Interviewer: The target is a DUF167 domain protein from Hypocreales: MASSPVVSFIPGKRSSPGAAGSILLRLTVKPRTGRPRQGVVAVTEKAAVVCVAAQPRQGEANEAVIQVLSAAVGIPKPRFQIVRGLRSKDKIVAVGGVSGDGQAHARAILSLLHRASRASRESGEVL

The starting minibinder is: DESAMDFLIELLEEYGNAESAKSEKKVEKKYKKEKKRFDEEEQSFVLQFIEILKQGNLKKAINFLRYADKKLD

In silico complex, binder last:
């Protein structure tokens, strides 16, 4: 089964309780310009494009990224960890505690990211 | 030029995607092929990560990536 580069599932192995795994999300973070305020604005073949308001501190920018992702896919913020690119626009975020059919979860997350990107583009004028 | 952090992520994905019997060999072969790209510190991080992957401890692997990101970037 081919996995999407944007959303991939890493299964748990012998030392994980049950079959809990992790999902990796590839992001490109861009500063918000004009509309919309913050959100997932596109999903390319390589990354989900996340716009956040410019933040004076790196930790605040990273927290905003997690908030956008959490709202878009309906997963609580504590399950997200930035594992690559803490100081870079190109980031990889891990979602832990994935049980059951991890490939189905990854596909669902990808669908939700696409939905969020369409909604952001279509409703940009409302905000 | 691909960074050492990019290589660690590739190893994690290769390990997770491979069938269990081939995962360790595939990761070791990939490192052996590319090890000259990295300086001694980077090689040390890669070898430590490979040992964590062999343990199958995904949580430890994720925590190591976060640690390595701070040290290598």
């Amino acid at each position: 089964m081919a996995s999407s580069p944007v959303v991939s599932f890493i299964p748990g192995k012998r030392s994980s309780p049950g079959a809990a795994g992790s999902i990796l999300l590839r992001l490109t973070v861009k500063p918000r310009t004009g509309r919309p305020r913050q959100g997932v604005v596109a999903v390319t073949e390589k990354a989900a494009v996340v716009c956040v308001a410019a933040q004076p501190r790196q930790g605040e920018a990273n927290e905003a990224v997690i908030q956008v992702l959490s709202a878009a896919v309906g997963i609580p913020k504590p399950r997200f960890q930035i594992v690559r690119g803490l100081r870079s626009k190109d980031k990889i975020v891990a979602v832990g505690g994935v049980s059951g059919d991890g490939q189905a979860h990854a596909r669902a997350i990808l669908s939700l990211l696409h939905r969020a990107s369409r909604a952001s583009r279509e409703s940009g004028e409302v905000l | 030029d691909e960074s050492a952090m990019d290589f660690l992520i590739e190893l994690l994905e290769e390990y997770g995607n491979a069938e269990s019997a081939k995962s360790e060999k595939k990761v070791e072969k990939k490192y052996k092929k590319e090890k000259k790209r990295f300086d001694e510190e980077e090689q040390s991080f890669v070898l430590q990560f490979i040992e964590i992957l062999k343990q199958g401890n995904l949580k430890k692997a994720i925590n190591f990536l976060r640690y390595a990101d701070k040290k290598l970037d």

Designer: All structures and binding effects here are computed predictions, not laboratory measurements.

Interviewer: What do L58I and N63L do in the binder's fourth helix?

Designer: Computed binding goes down. Leu58 rests against the target's Ile10, Gly21 and Ser22, whereas Ile58 only grazes that patch. Position 63 hardly reaches target Gln81 either way. Looser packing may be responsible, but neither mutation is isolated.

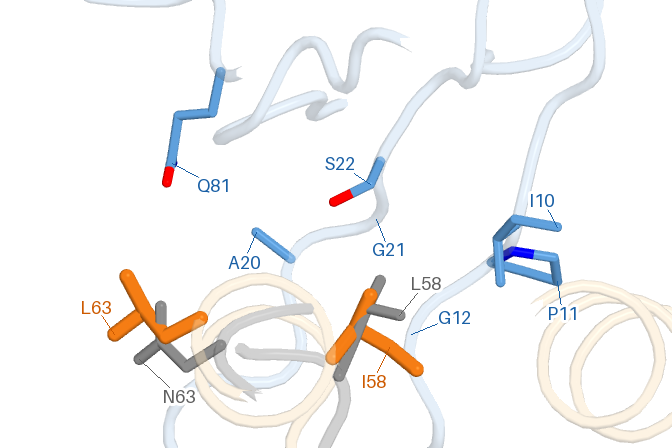
L58I and N63L near target Ile10, Ser22 and Gln81, with old side chains gray, new ones orange and target residues blue. Each close-up shows one of several predicted models, with close polar atoms joined by dashes; the text counts only contacts that most of the models share.

Interviewer: And L58K with R66L, on the same helix?

Designer: This mutant is a far poorer predicted binder. It replaces both Leu58 and Arg66, which lies against target Gln81 and Val83. It cannot be placed reliably, so its new contacts are unknown.

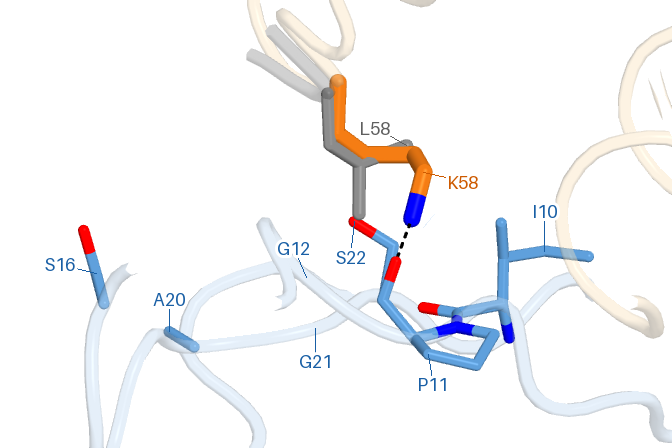
L58K with target Ile10, Gly21 and Ser22.

Interviewer: What about G16M, in the first helix?

Designer: A large predicted loss. Methionine presses on target Ile10 and Pro11, which glycine only skims, but binder Tyr15 shifts from target Lys13 to Arg14, and other contacts disappear. The added bulk may displace its neighbours.

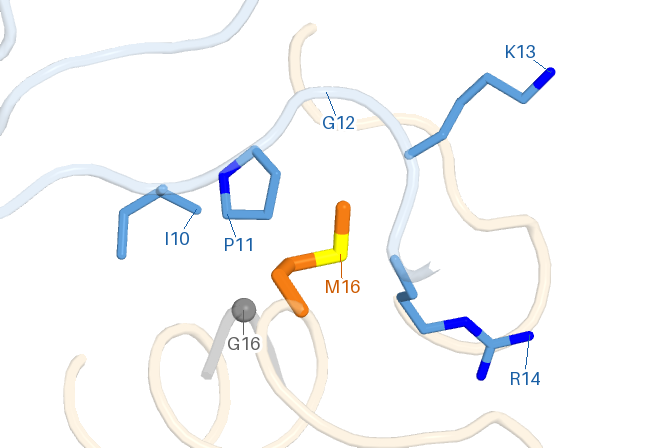
G16M beside target Ile10, Pro11 and Lys13.

Interviewer: And M5A, earlier in that helix?

Designer: It is predicted to be helpful, and becomes the template, the design that mutations build on. Alanine still touches target Arg84, which gains a salt bridge to binder Asp69. A smaller side chain may give that arginine room to pair.

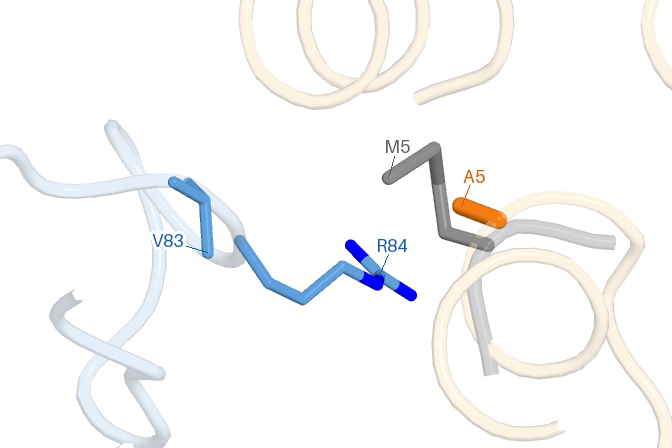
M5A beside target Val83 and Arg84.

Interviewer: How does L58Q fare?

Designer: Computed binding is about level, so the template stays. Glutamine hydrogen-bonds to target Ser22 and the backbone of Ile10 and Pro11, perhaps compensating for leucine's hydrophobic packing.

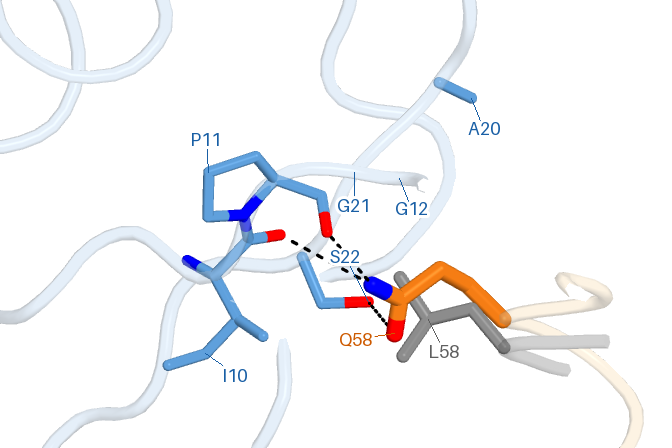
L58Q among target Ile10, Pro11 and Ser22.

Interviewer: What about L12I, in the first helix?

Designer: It is predicted to be harmless, but is not kept. Both isomers offer similar hydrophobic surface to target Ile10.

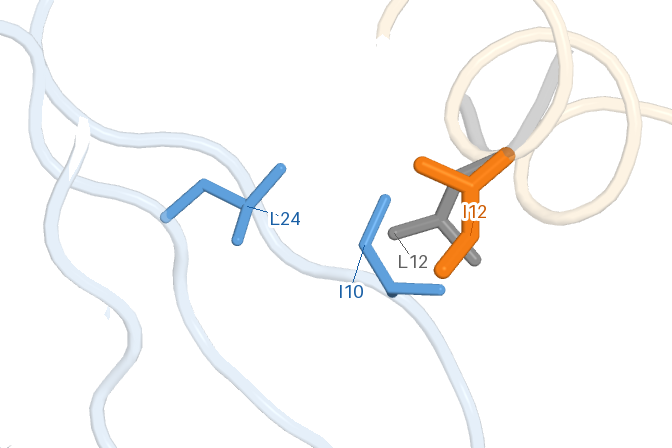
L12I near target Ile10 and Leu24.

Interviewer: And E13Q next door?

Designer: Little changes by the score, and Glu13 stays. Neutral glutamine gives up the salt bridge to target Arg26, suggesting that this pairing contributes little.

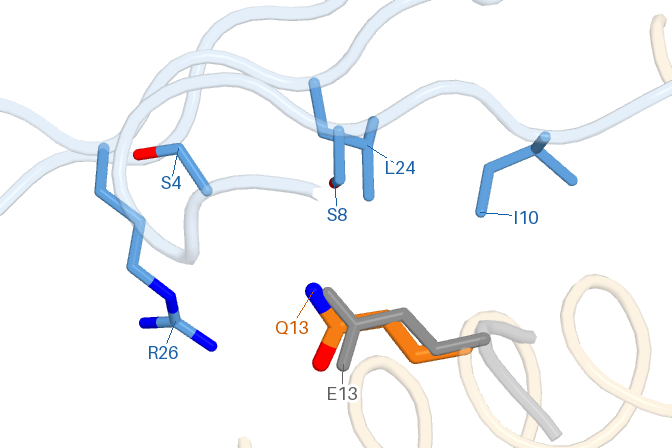
E13Q near target Ser8, Leu24 and Arg26.

Interviewer: What does R66T do?

Designer: It gives a better predicted binder and the new template. Threonine loses arginine's packing but keeps a hydrogen bond to target Gln81 and adds one to the Ile82 backbone. Binder Asn63 now bonds to Gln81 too, and Asp69 leans on target Leu86. The shorter side chain may let the helix settle against this strand.

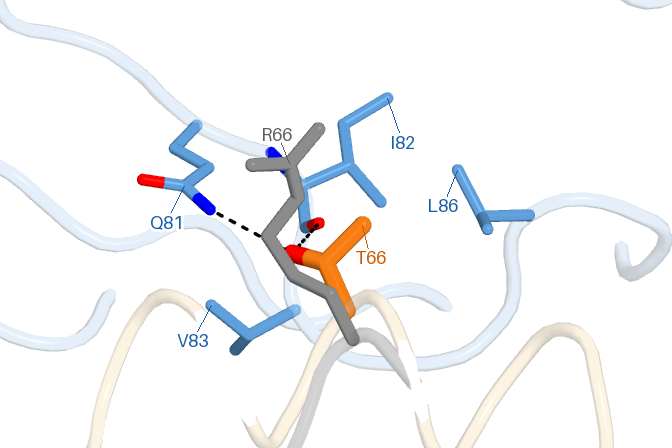
R66T alongside target Gln81, Ile82 and Val83.

Interviewer: And L58E?

Designer: No real predicted gain or loss, so leucine remains. Glutamate leaves target Ile10 but reaches Gly96 and hydrogen-bonds to Ser22 and the Gly97 backbone. Again, polar bonds seem able to replace hydrophobic contact here.

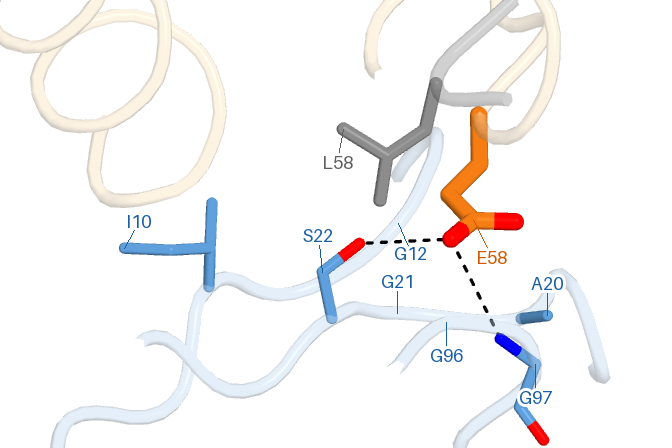
L58E among target Ser22, Gly96 and Gly97.

Interviewer: What about L12Y with I62L, in the first and fourth helices?

Designer: Computed binding goes up, and both enter the template. Tyr12 retains target Ile10, adds Leu24 and hydrogen-bonds to Ser22, as suits a ring tipped with a hydroxyl. Leu62 retains target Ala94, adds Val83 and bonds through its backbone to Gln81. Either mutation, or both, could account for the gain.

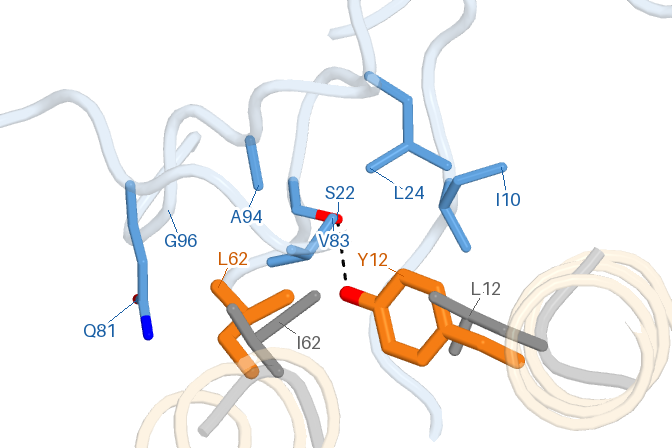
L12Y and I62L with target Ile10, Ser22, Leu24, Val83 and Ala94.

Interviewer: And G16N with T66R?

Designer: The pair is about equal by the score, and neither is kept. Asn16 trades glycine's backbone bond to target Lys13 for contact with Ile10, while Arg66 trades threonine's hydrogen bonds for contact with target Leu86. A new salt bridge from binder Glu24 to Lys13 may help offset the lost bonds.

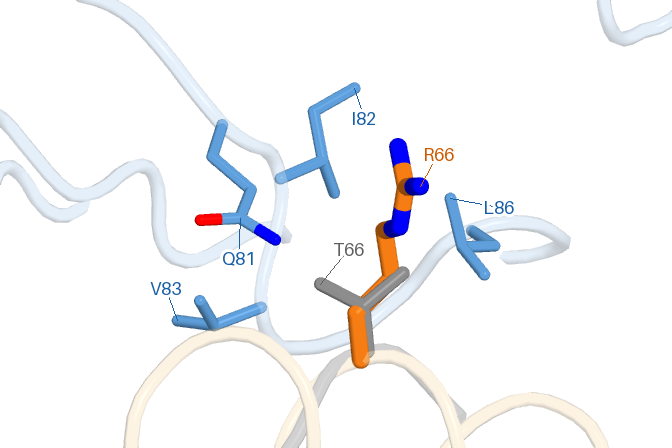
T66R near target Gln81, Ile82 and Leu86.

Interviewer: How about Y15F and S20D, in the first and second helices?

Designer: Computed binding hardly moves, so the template stands. Phe15 keeps tyrosine's contact with target Lys13 and adds a backbone bond. Unlike serine, Asp20 forms salt bridges with target Lys13 and Arg14. The contacts don't explain why this brings no benefit.

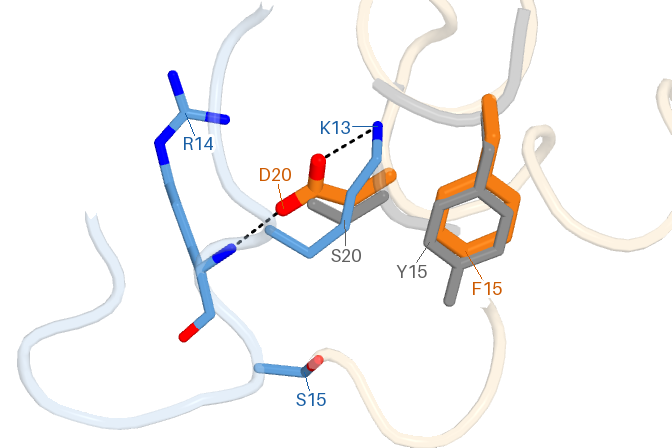
Y15F and S20D beside target Lys13 and Arg14.

Interviewer: And A5F with L65F, in the first and fourth helices?

Designer: That mutant is far inferior by the score. The rings touch the same target residues as before, Arg84 and Val83 respectively, but binder Ile9, Glu13 and Leu58 each lose a contact. Crowding is plausible, though neither ring can be singled out.

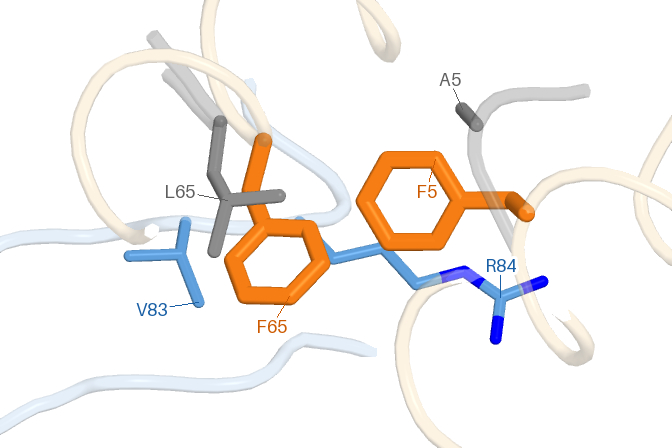
A5F and L65F against target Val83 and Arg84.

Interviewer: What does D73N do at the binder's tail?

Designer: It is predicted to be harmless, and is not adopted. Aspartate only brushes target Arg84 and Arg87, and Asn73's new backbone bond to Arg87 apparently adds little.

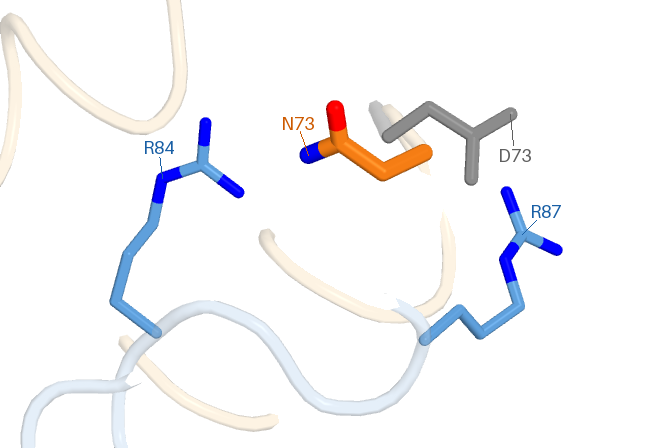
D73N near target Arg84 and Arg87.

Interviewer: And D69Y, in the fourth helix?

Designer: Computed binding goes down sharply. Asp69 forms a salt bridge with target Arg84 and hydrogen-bonds to the backbone of Gly85 and Leu86. Tyrosine lies against all three but keeps only the Gly85 bond. A compact carboxylate seems much better suited to this loop.

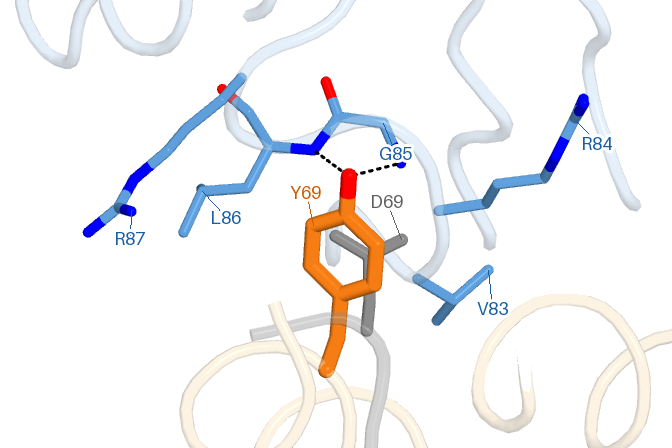
D69Y against target Arg84, Gly85 and Leu86.

Interviewer: What about I9N, in the first helix?

Designer: It is predicted to be very harmful. Ile9 nestles against target Arg84 and Ile92, whereas the mutant has no dependable placement. Polar asparagine probably cannot replace that hydrophobic contact.

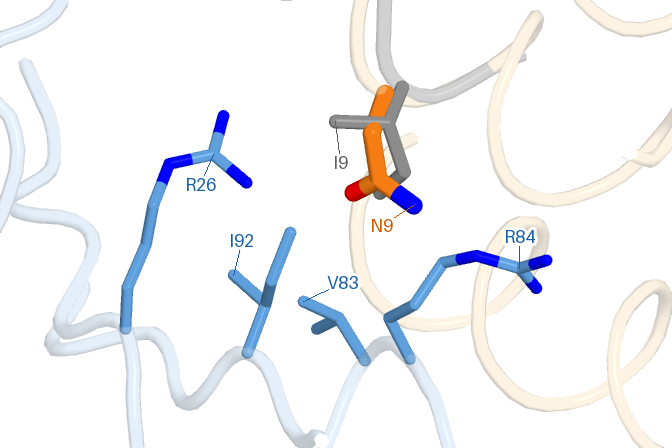
I9N with target Arg84 and Ile92.

Interviewer: And D6Y, a turn earlier?

Designer: Computed binding holds roughly steady, so Asp6 stays. Tyrosine loses the salt bridge to target Arg84 but hydrogen-bonds to Arg26 and contacts Ile92. Binder Asp1 takes up pairing with Arg84, which may compensate.

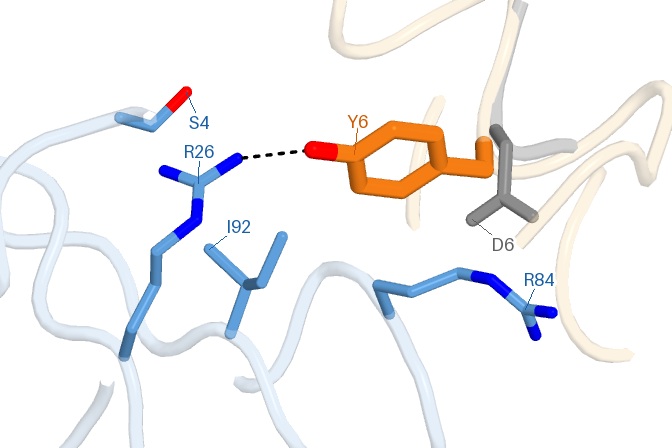
D6Y among target Arg26, Arg84 and Ile92.

Interviewer: Which design is best overall?

Designer: The template carrying M5A, L12Y, I62L and R66T, a far better predicted binder than the start: DESAADFLIELYEEYGNAESAKSEKKVEKKYKKEKKRFDEEEQSFVLQFIEILKQGNLKKALNFLTYADKKLD

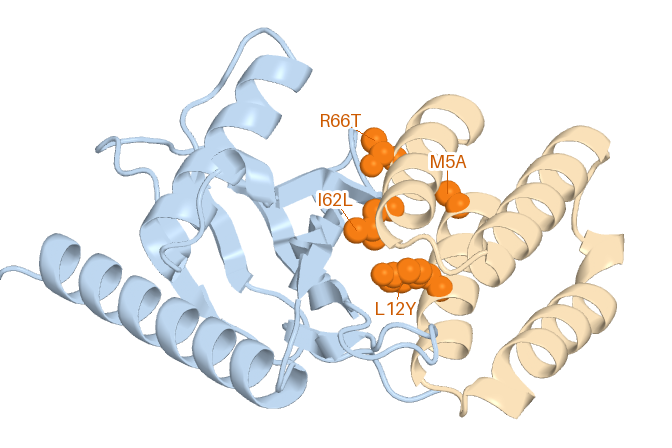
The final complex, with the target pale blue, the binder pale orange and the side chains changed by M5A, L12Y, I62L and R66T as orange spheres.

Interviewer: What does this target want from a binder?

Designer: The predictions favor two helices laying hydrophobic side chains across its strands. On the first, Ile9 meets target Arg84 and Ile92, Tyr12 covers target Ile10 and Leu24, and position 5 does best as small alanine. On the fourth, Leu62 and Leu65 cover target Val83. Tyr12 and Leu62 are supported only as a pair.

They also favor short polar side chains that reach the target's backbone: Thr66 at Ile82, and Asp69 at Gly85 and Leu86, where its charge also pairs with Arg84. Binder positions 6, 13 and 73 look more forgiving, and 58 accepts leucine, glutamine or glutamate. Extra salt bridges to target Lys13 and Arg14 bring no evident gain.

The changes to avoid, by these predictions, are asparagine at 9, methionine at 16, tyrosine at 69, phenylalanines at 5 and 65 together, and the pairs L58I with N63L and L58K with R66L.